# Substitutions in a nanobody against a DjlA domain protein

The target was the co-chaperone DjlA N-terminal domain-containing protein from Rhodospirillales.

Target sequence: MDHYLKDLKMSVYEDGSIDESEVKTLRSVLARGLGRDEVQVLLDINTILSGSDYPSSFEDLFVDSLTTFALDGGTTISDDTWAWLKGHLLRDGTVDDLERKALQAIRAAAESVPDDLAALAG

Starting nanobody, numbered sequentially: QVQLQESGGGLVQAGGSLRLSCAASGSTFSIIDMGWYRQAPGKEREFVAAILISGLELYADSVKGRFTISRDNAKNTVYLQMNSLKPEDTAVYYCAVRTRGGGGKRYWGQGTQVTVSS

Here is the predicted structure of the unmutated complex.
């Protein structure tokens, strides 16, 4: 399974794209476990796809997975989880459009969020 | 406009090592990946290695275990350590970068020649 995720990142990098079949397989892989390593795969693929089109199914997977990861079965994002996520989103002090959509979804799903998360979400 | 300056190419015997460097300047946005491509005479340019802003390293199968990519974010500089060089590695090596605000566009250096003799 780790081998698949490494190969996927390379394939997406070489092609500059991700197709519906790859998204479907990725979704089933992530359904089996969604921790920091799996979120980092999504963040890396989003970085690779910067400036490219991607299927709406990838957008949905990205947003759904980050929201599930952030809330971790609860109604808020813990300080520890937000610190980790923020540190891995903010490489130049900003977030891109898909990352912002994920933060907006977290804000909408949570009972409350940290102020800086709300500010980044817009 | 992003400007790239490669260095470190040259002539080396098979089994030897070279270290390529590429410094990027002129970007107002974060450099989201930096990498190396190569082109041998009569062949298409091919991917060698890249390193993402996250630190993820990607390698073509032909160079895995022999080449190591690294970056110094403070200097906007990428390095390619090439060990166990083979004559098949002979090519012009091009540095390439992408920026967050560049729409996926790859900016290319002018290239540096690497020649590996038998």
């Amino acid at each position: 399974m780790d081998h698949y995720l490494k190969d996927l990142k390379m394939s997406v990098y070489e092609d500059g794209s991700i197709d519906e079949s790859e998204v479907k397989t990725l979704r089933s892989v992530l359904a089996r476990g969604l921790g920091r390593d799996e979120v980092q795969v999504l963040l890396d693929i989003n970085t690779i796809l910067s400036g490219s089109d991607y299927p709406s199914s990838f957008e949905d997977l990205f947003v759904d997975s980050l929201t599930t990861f952030a809330l971790d079965g609860g109604t808020t994002i813990s300080d520890d989880t937000w610190a980790w996520l923020k540190g891995h989103l903010l490489r130049d002090g900003t977030v891109d459009d898909l990352e912002r959509k994920a933060l907006q979804a977290i804000r909408a799903a949570a009972e409350s969020v940290p102020d800086d998360l709300a500010a980044l979400a817009g | 406009q992003v400007q790239l300056q490669e260095s470190g190419g040259g002539l080396v015997q098979a089994g030897g090592s070279l270290r390529l460097s590429c410094a990027a300047s002129g970007s107002t946005f974060s450099i989201i990946d930096m990498g190396w491509y190569r082109q041998a005479p009569g062949k298409e340019r091919e991917f060698v290695a890249a390193i993402l802003i996250s630190g993820l390293e990607l390698y073509a199968d032909s160079v895995k275990g022999r080449f190591t990519i690294s970056r110094d974010n403070a200097k906007n500089t990428v390095y390619l350590q090439m060990n166990s060089l083979k004559p098949e590695d002979t090519a012009v090596y091009y540095c390439a970068v992408r920026t967050r605000g560049g729409g996926g566009k790859r900016y290319w250096g002018q290239g540096t020649q690497v020649t590996v003799s038998s």

All structures and effects on binding were computational predictions, not measurements.

## I32N+S54H

I32N+S54H gave a large predicted loss against the starting nanobody, which served as the reference. In the binder's CDR2, S54 had donated or accepted a hydrogen bond at target D44, whereas histidine rested against target T47. Position 32 in CDR1 stayed peripheral. The binder shifted and lost packing against target D44, R91 and D92, though neither substitution could be blamed alone.

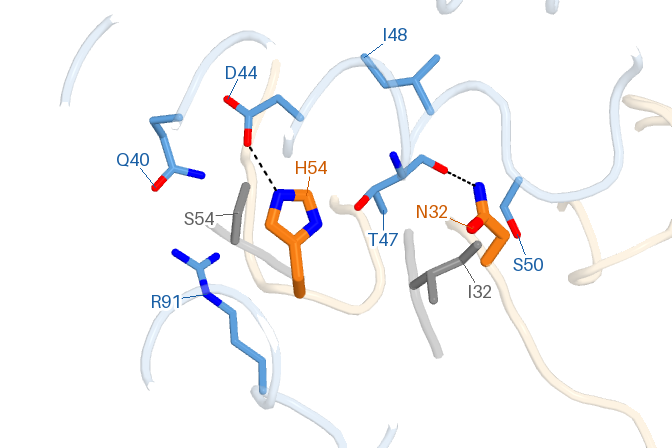
I32N+S54H near target D44, T47 and S50, with old side chains gray, new ones orange and target residues blue. The close-ups each come from a single predicted structure, whose polar contacts are dashed; the text goes by what most predictions agree on, which may be fewer bonds.

## I53V

Predicted affinity was lower with I53V. Valine, one carbon shorter, still reached target R91 from CDR2, but binder S30 lost its packing with target D92, and binder R106 its hydrogen bond to target Y13. The extra carbon may have helped seat the surrounding loops.

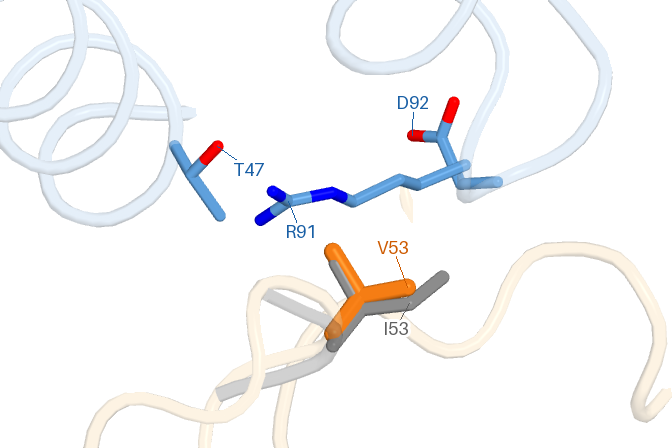
I53V beside target R91 and D92.

## L52Y+G104P

The modelled interface deteriorated sharply with L52Y+G104P. In CDR2, L52 had nestled among target Y13, D44, T47 and I48, and tyrosine kept all but D44. In CDR3, proline met target D15, where glycine had grazed target S50 and G51. The binder moved, perhaps because the ring was too bulky or the proline constrained the loop.

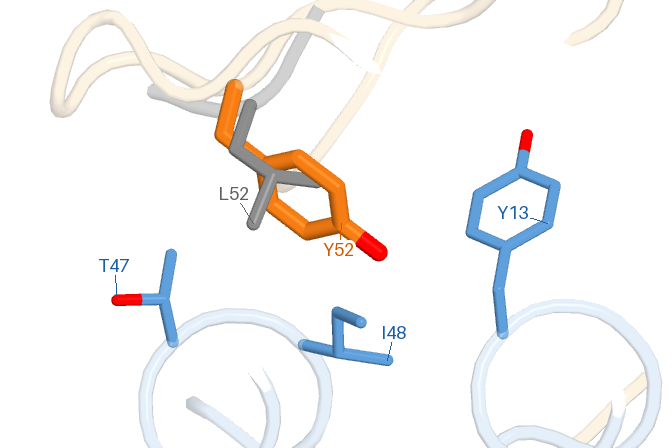
L52Y near target Y13, T47 and I48, with the old binder laid onto the new pose.

## L52K+L58M+G104L

L52K+L58M+G104L was expected to hurt binding severely. The binder could not be placed reliably, so there were no new contacts to interpret. Both CDR2 leucines had touched target Y13, and putting charged lysine into that partly hydrophobic patch was one possible cause.

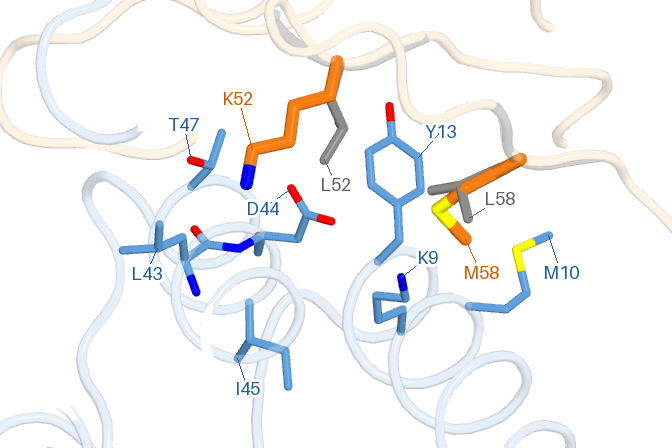
L52K+L58M laid onto the reference pose, near target M10, Y13 and D44.

## L56F+L58F

L56F+L58F was predicted to boost binding and became the reference. In CDR2, F58 kept the leucine's contacts with target M10 and Y13 and added K9, while F56 kept target K9 and exchanged D44 for K6. Aromatic rings can cover the hydrocarbon stems of lysines, which may have suited this helix. Binder R100 also gained a salt bridge to target E99, although some packing by binder F47 and L52 was lost.

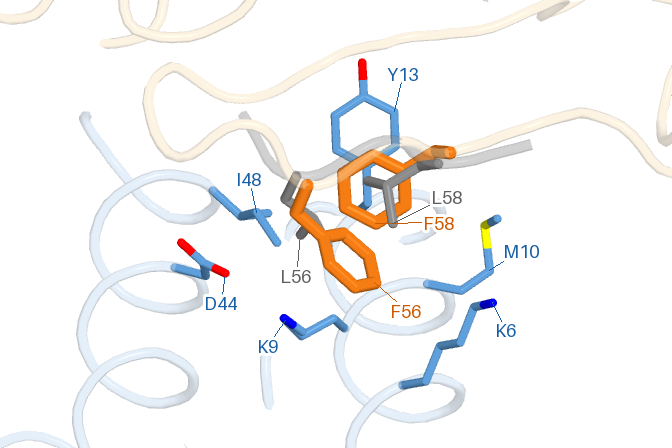
L56F+L58F with target K6, K9, M10 and Y13.

## S30R+R100Y+R106K

A large predicted loss followed S30R+R100Y+R106K. From CDR3, R100 had formed salt bridges with target D92, D96 and E99, but tyrosine merely brushed target S50. Binder R30 made its own bridge to D92, while binder K106 had no stable partner. Removing the positive charge from that acidic cluster was the likeliest cause, though it was not tested alone.

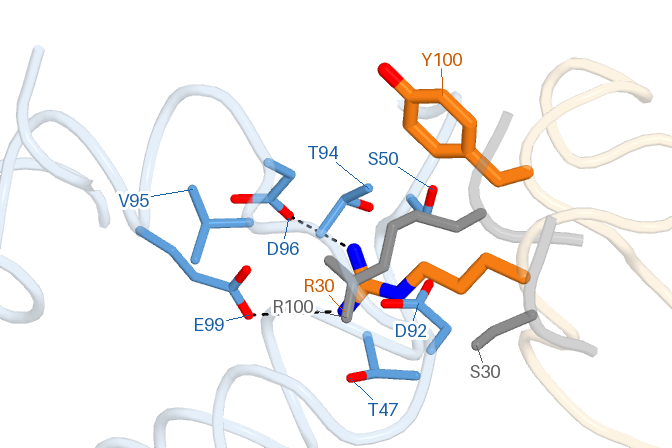
S30R+R100Y near target D92, D96 and E99.

## F56D

F56D was predicted to diminish binding greatly. The aspartate formed a salt bridge with target K9, but it gave up the ring's packing against target K6 and K9 and lay close to target D44. Repulsion between the two acids, together with the lost packing, probably outweighed the new bridge.

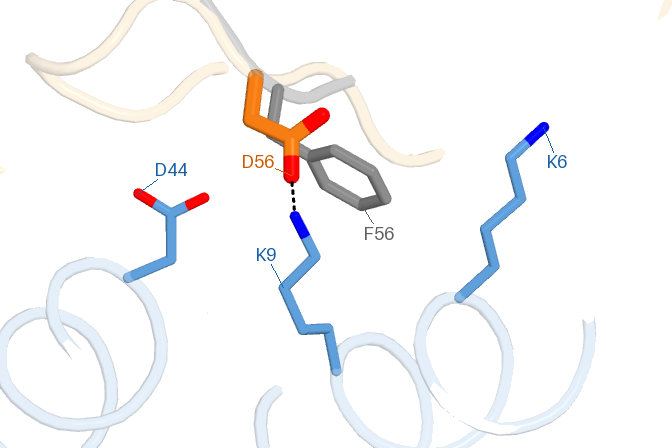
F56D among target K6, K9 and D44.

## F58N

With F58N, predicted affinity was far lower. The ring had spanned target K9, M10 and Y13, whereas the smaller, polar asparagine reached only M10. This single substitution suggested that the target helix favored a broad nonpolar surface opposite it.

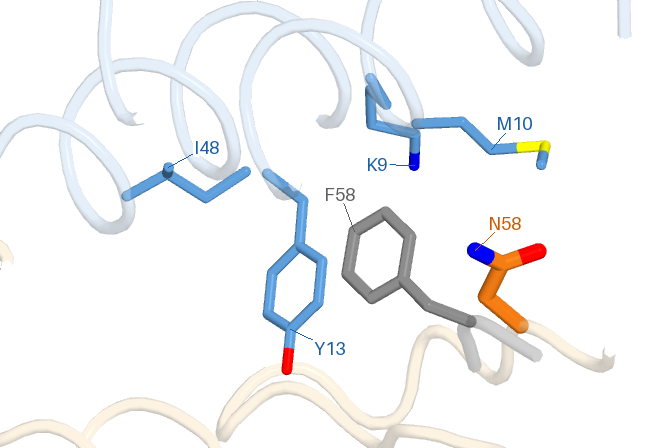
F58N facing target K9, M10 and Y13.

## D33I+F56T+G103H

D33I+F56T+G103H left predicted affinity essentially unchanged, and the reference was retained. In CDR1, I33 still touched target Y13 but could not hydrogen-bond to it, a role that binder Y37 took up. Binder T56 traded lysine packing for a hydrogen bond to target D44, and H103 in CDR3 only skimmed target G51. Gains and losses may have cancelled.

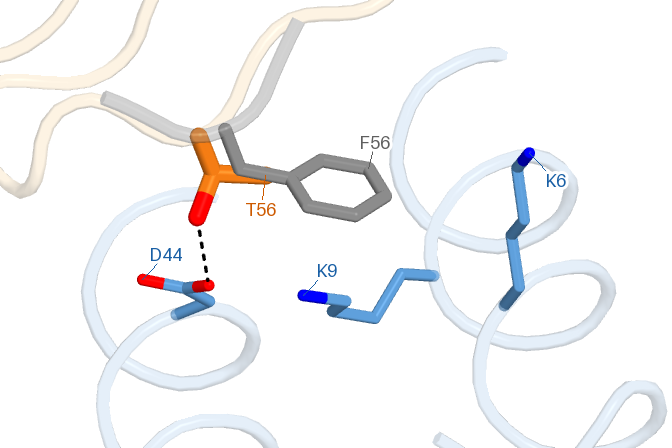
F56T near target K6, K9 and D44.

## R98Y

R98Y made the modelled interface deteriorate badly. This CDR3 arginine had hydrogen-bonded to the backbone of target T47, I48 and S50, while tyrosine hardly reached S50. Arginine can donate to several carbonyls exposed at a helix end, an arrangement that a single hydroxyl presumably could not reproduce.

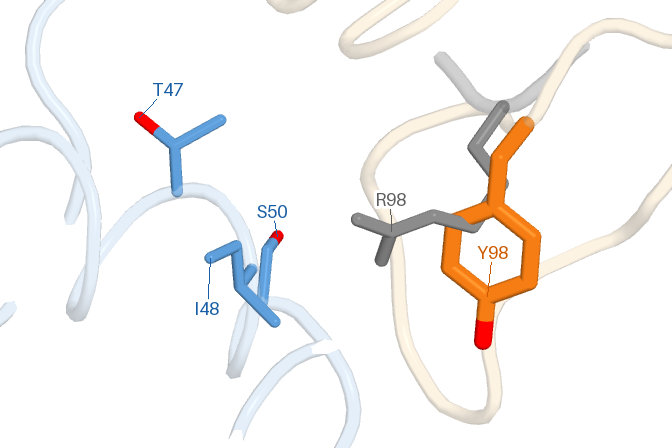
R98Y beside target T47, I48 and S50.

## D33E

D33E brought a predicted gain and was carried into the reference. Like aspartate, glutamate lay against target Y13 and hydrogen-bonded to it, while binder S30 lost a hydrogen bond to target D92. The longer side chain might have allowed better geometry, but the contacts did not explain the gain.

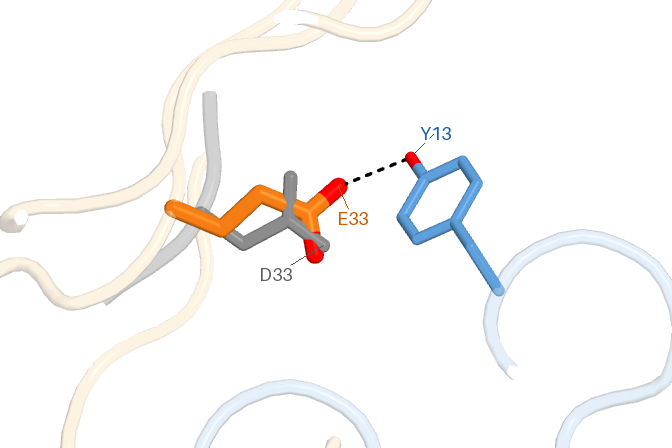
D33E next to target Y13.

## F56Y+R100K+G101L

F56Y+R100K+G101L was expected to help, and this design became the reference. Binder Y56 stayed against target K9 but left K6. In CDR3, K100 gave up salt bridges to target D92 and D96, kept its bonds to E99 and the L89 backbone, and added V95 packing and a hydrogen bond to the T94 backbone. Binder L101 reached target D96, where glycine had made no lasting contact.

In CDR1, F29 now met target T94, and S30 bonded to the side chain of target D92 instead of its backbone. A closer fit around this target loop plausibly contributed, but no single substitution could be credited.

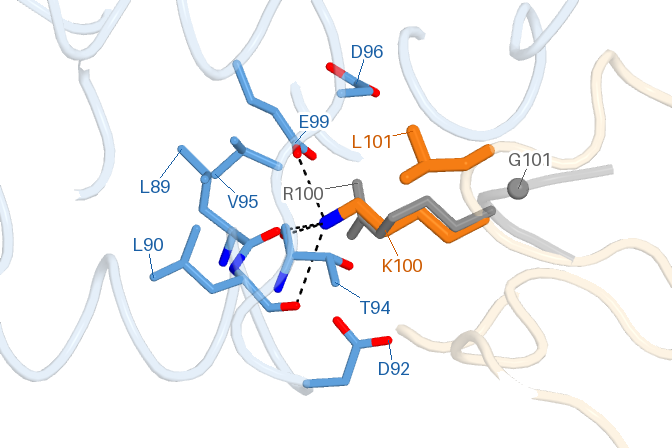
R100K+G101L with target L89, T94, V95, D96 and E99.

## L101D

Predicted affinity fell with L101D. Leucine had leaned on target D96, whereas aspartate found no steady partner, as might be expected of an acid beside an acidic patch. Binder S30 also lost its hold on target D92, and a new salt bridge from binder K100 to D92 apparently did not compensate.

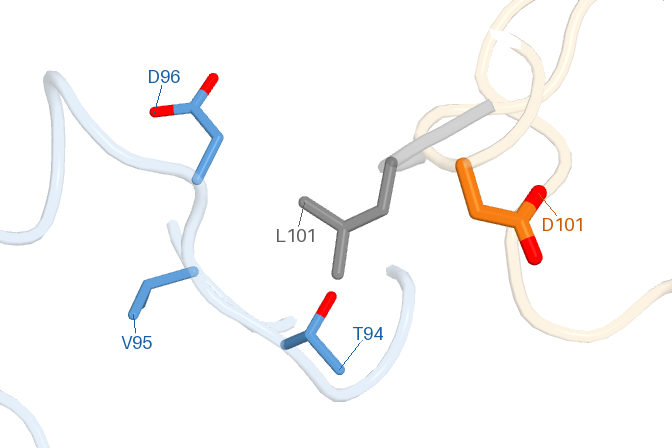
L101D near target T94, V95 and D96.

## R106G

R106G was expected to hurt binding. This CDR3 arginine had only grazed target Y13 in the reference, and glycine made no stable contact, so the interface offered little explanation. Glycine may have made the loop more flexible and costlier to order.

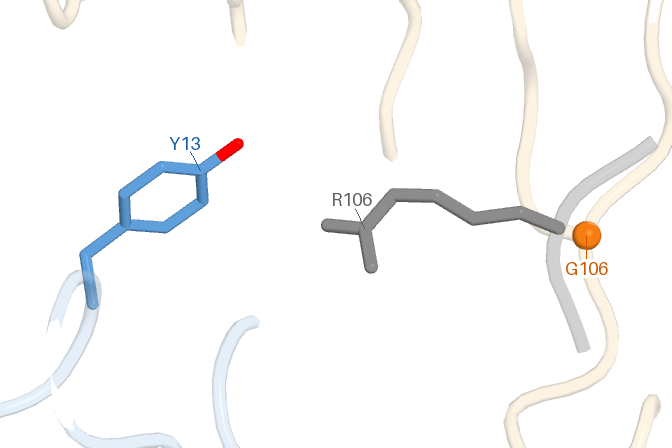
R106G near target Y13.

## Y56L+F58L+K100R

Y56L+F58L+K100R, which restored three starting residues, produced a predicted loss. Binder L56 regained target D44, but L58 lacked the ring's reach to target K9 and I48. Binder R100 bridged target D92 and D96 in place of lysine's contacts with L89, T94, V95 and E99, and CDR1 lost contacts too. The result supported the replaced residues as a group.

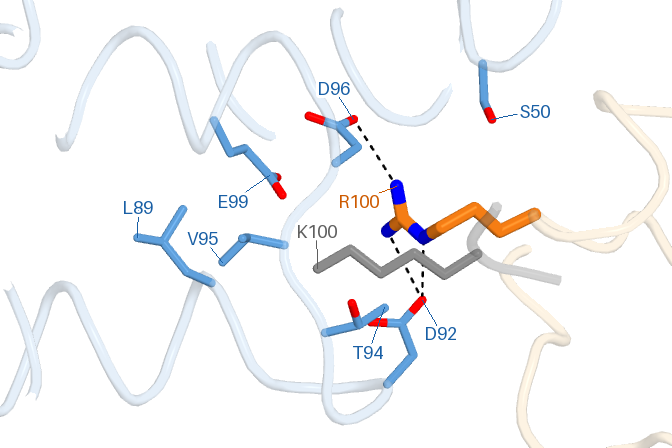
K100R among target L89, D92, T94, D96 and E99.

## F29H+A50W+Y56R

F29H+A50W+Y56R was predicted to diminish binding drastically, and no dependable pose emerged. In the reference, these binder positions had touched target T94, Y13 and K9, respectively. Tryptophan might have crowded Y13, or arginine repelled the target's lysines, but without a pose both remained guesses.

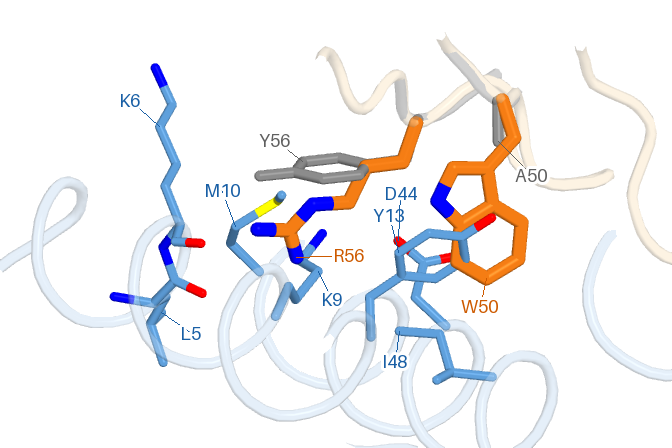
A50W+Y56R laid onto the reference pose, near target K6, K9 and Y13.

## S30N

The modelled interface deteriorated with S30N. In CDR1, serine had held target D92 through both backbone and side chain, while asparagine only brushed target D92 and T94. Binder K100 picked up D92 but released target L89, and binder F29 and L101 lost their packing. The small serine seemed to fit this loop better.

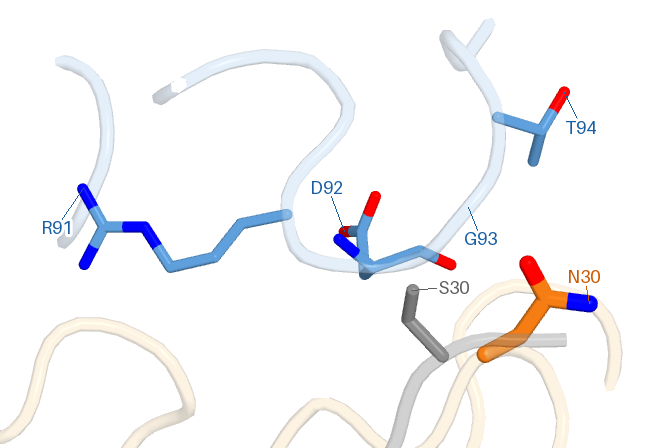
S30N beside target D92 and T94.

## The best design and what the target favored

The best design carried D33E+L56Y+L58F+R100K+G101L relative to the start. Its predicted affinity was far higher, and its interface was modelled with confidence.

Final sequence: QVQLQESGGGLVQAGGSLRLSCAASGSTFSIIEMGWYRQAPGKEREFVAAILISGYEFYADSVKGRFTISRDNAKNTVYLQMNSLKPEDTAVYYCAVRTKLGGGKRYWGQGTQVTVSS

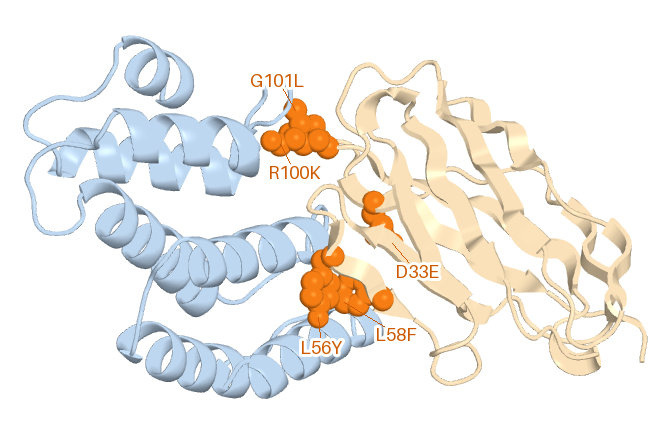
The final complex, with the target pale blue, the binder pale orange and side chains that differ from the start as orange spheres.

Against the target helix bearing K9, M10 and Y13, the predictions favored an aromatic ring at binder position 58, an uncharged residue such as tyrosine at 56, and glutamate over aspartate at 33. At the backbone around target T47 and S50, they favored the hydrogen-bond donors of binder R98. For the acidic target region from D92 to E99, they favored a small serine at binder position 30 and a positive charge at 100, best as lysine alongside leucine at 101. Keeping binder I53 and R106 was also preferred.

The predictions disfavored aspartate at binder positions 56 and 101, both near target acids, and a small polar residue at 58. Designs that enlarged binder A50 or replaced L52 or S54 also fared poorly, although those substitutions were only tried in combination with others.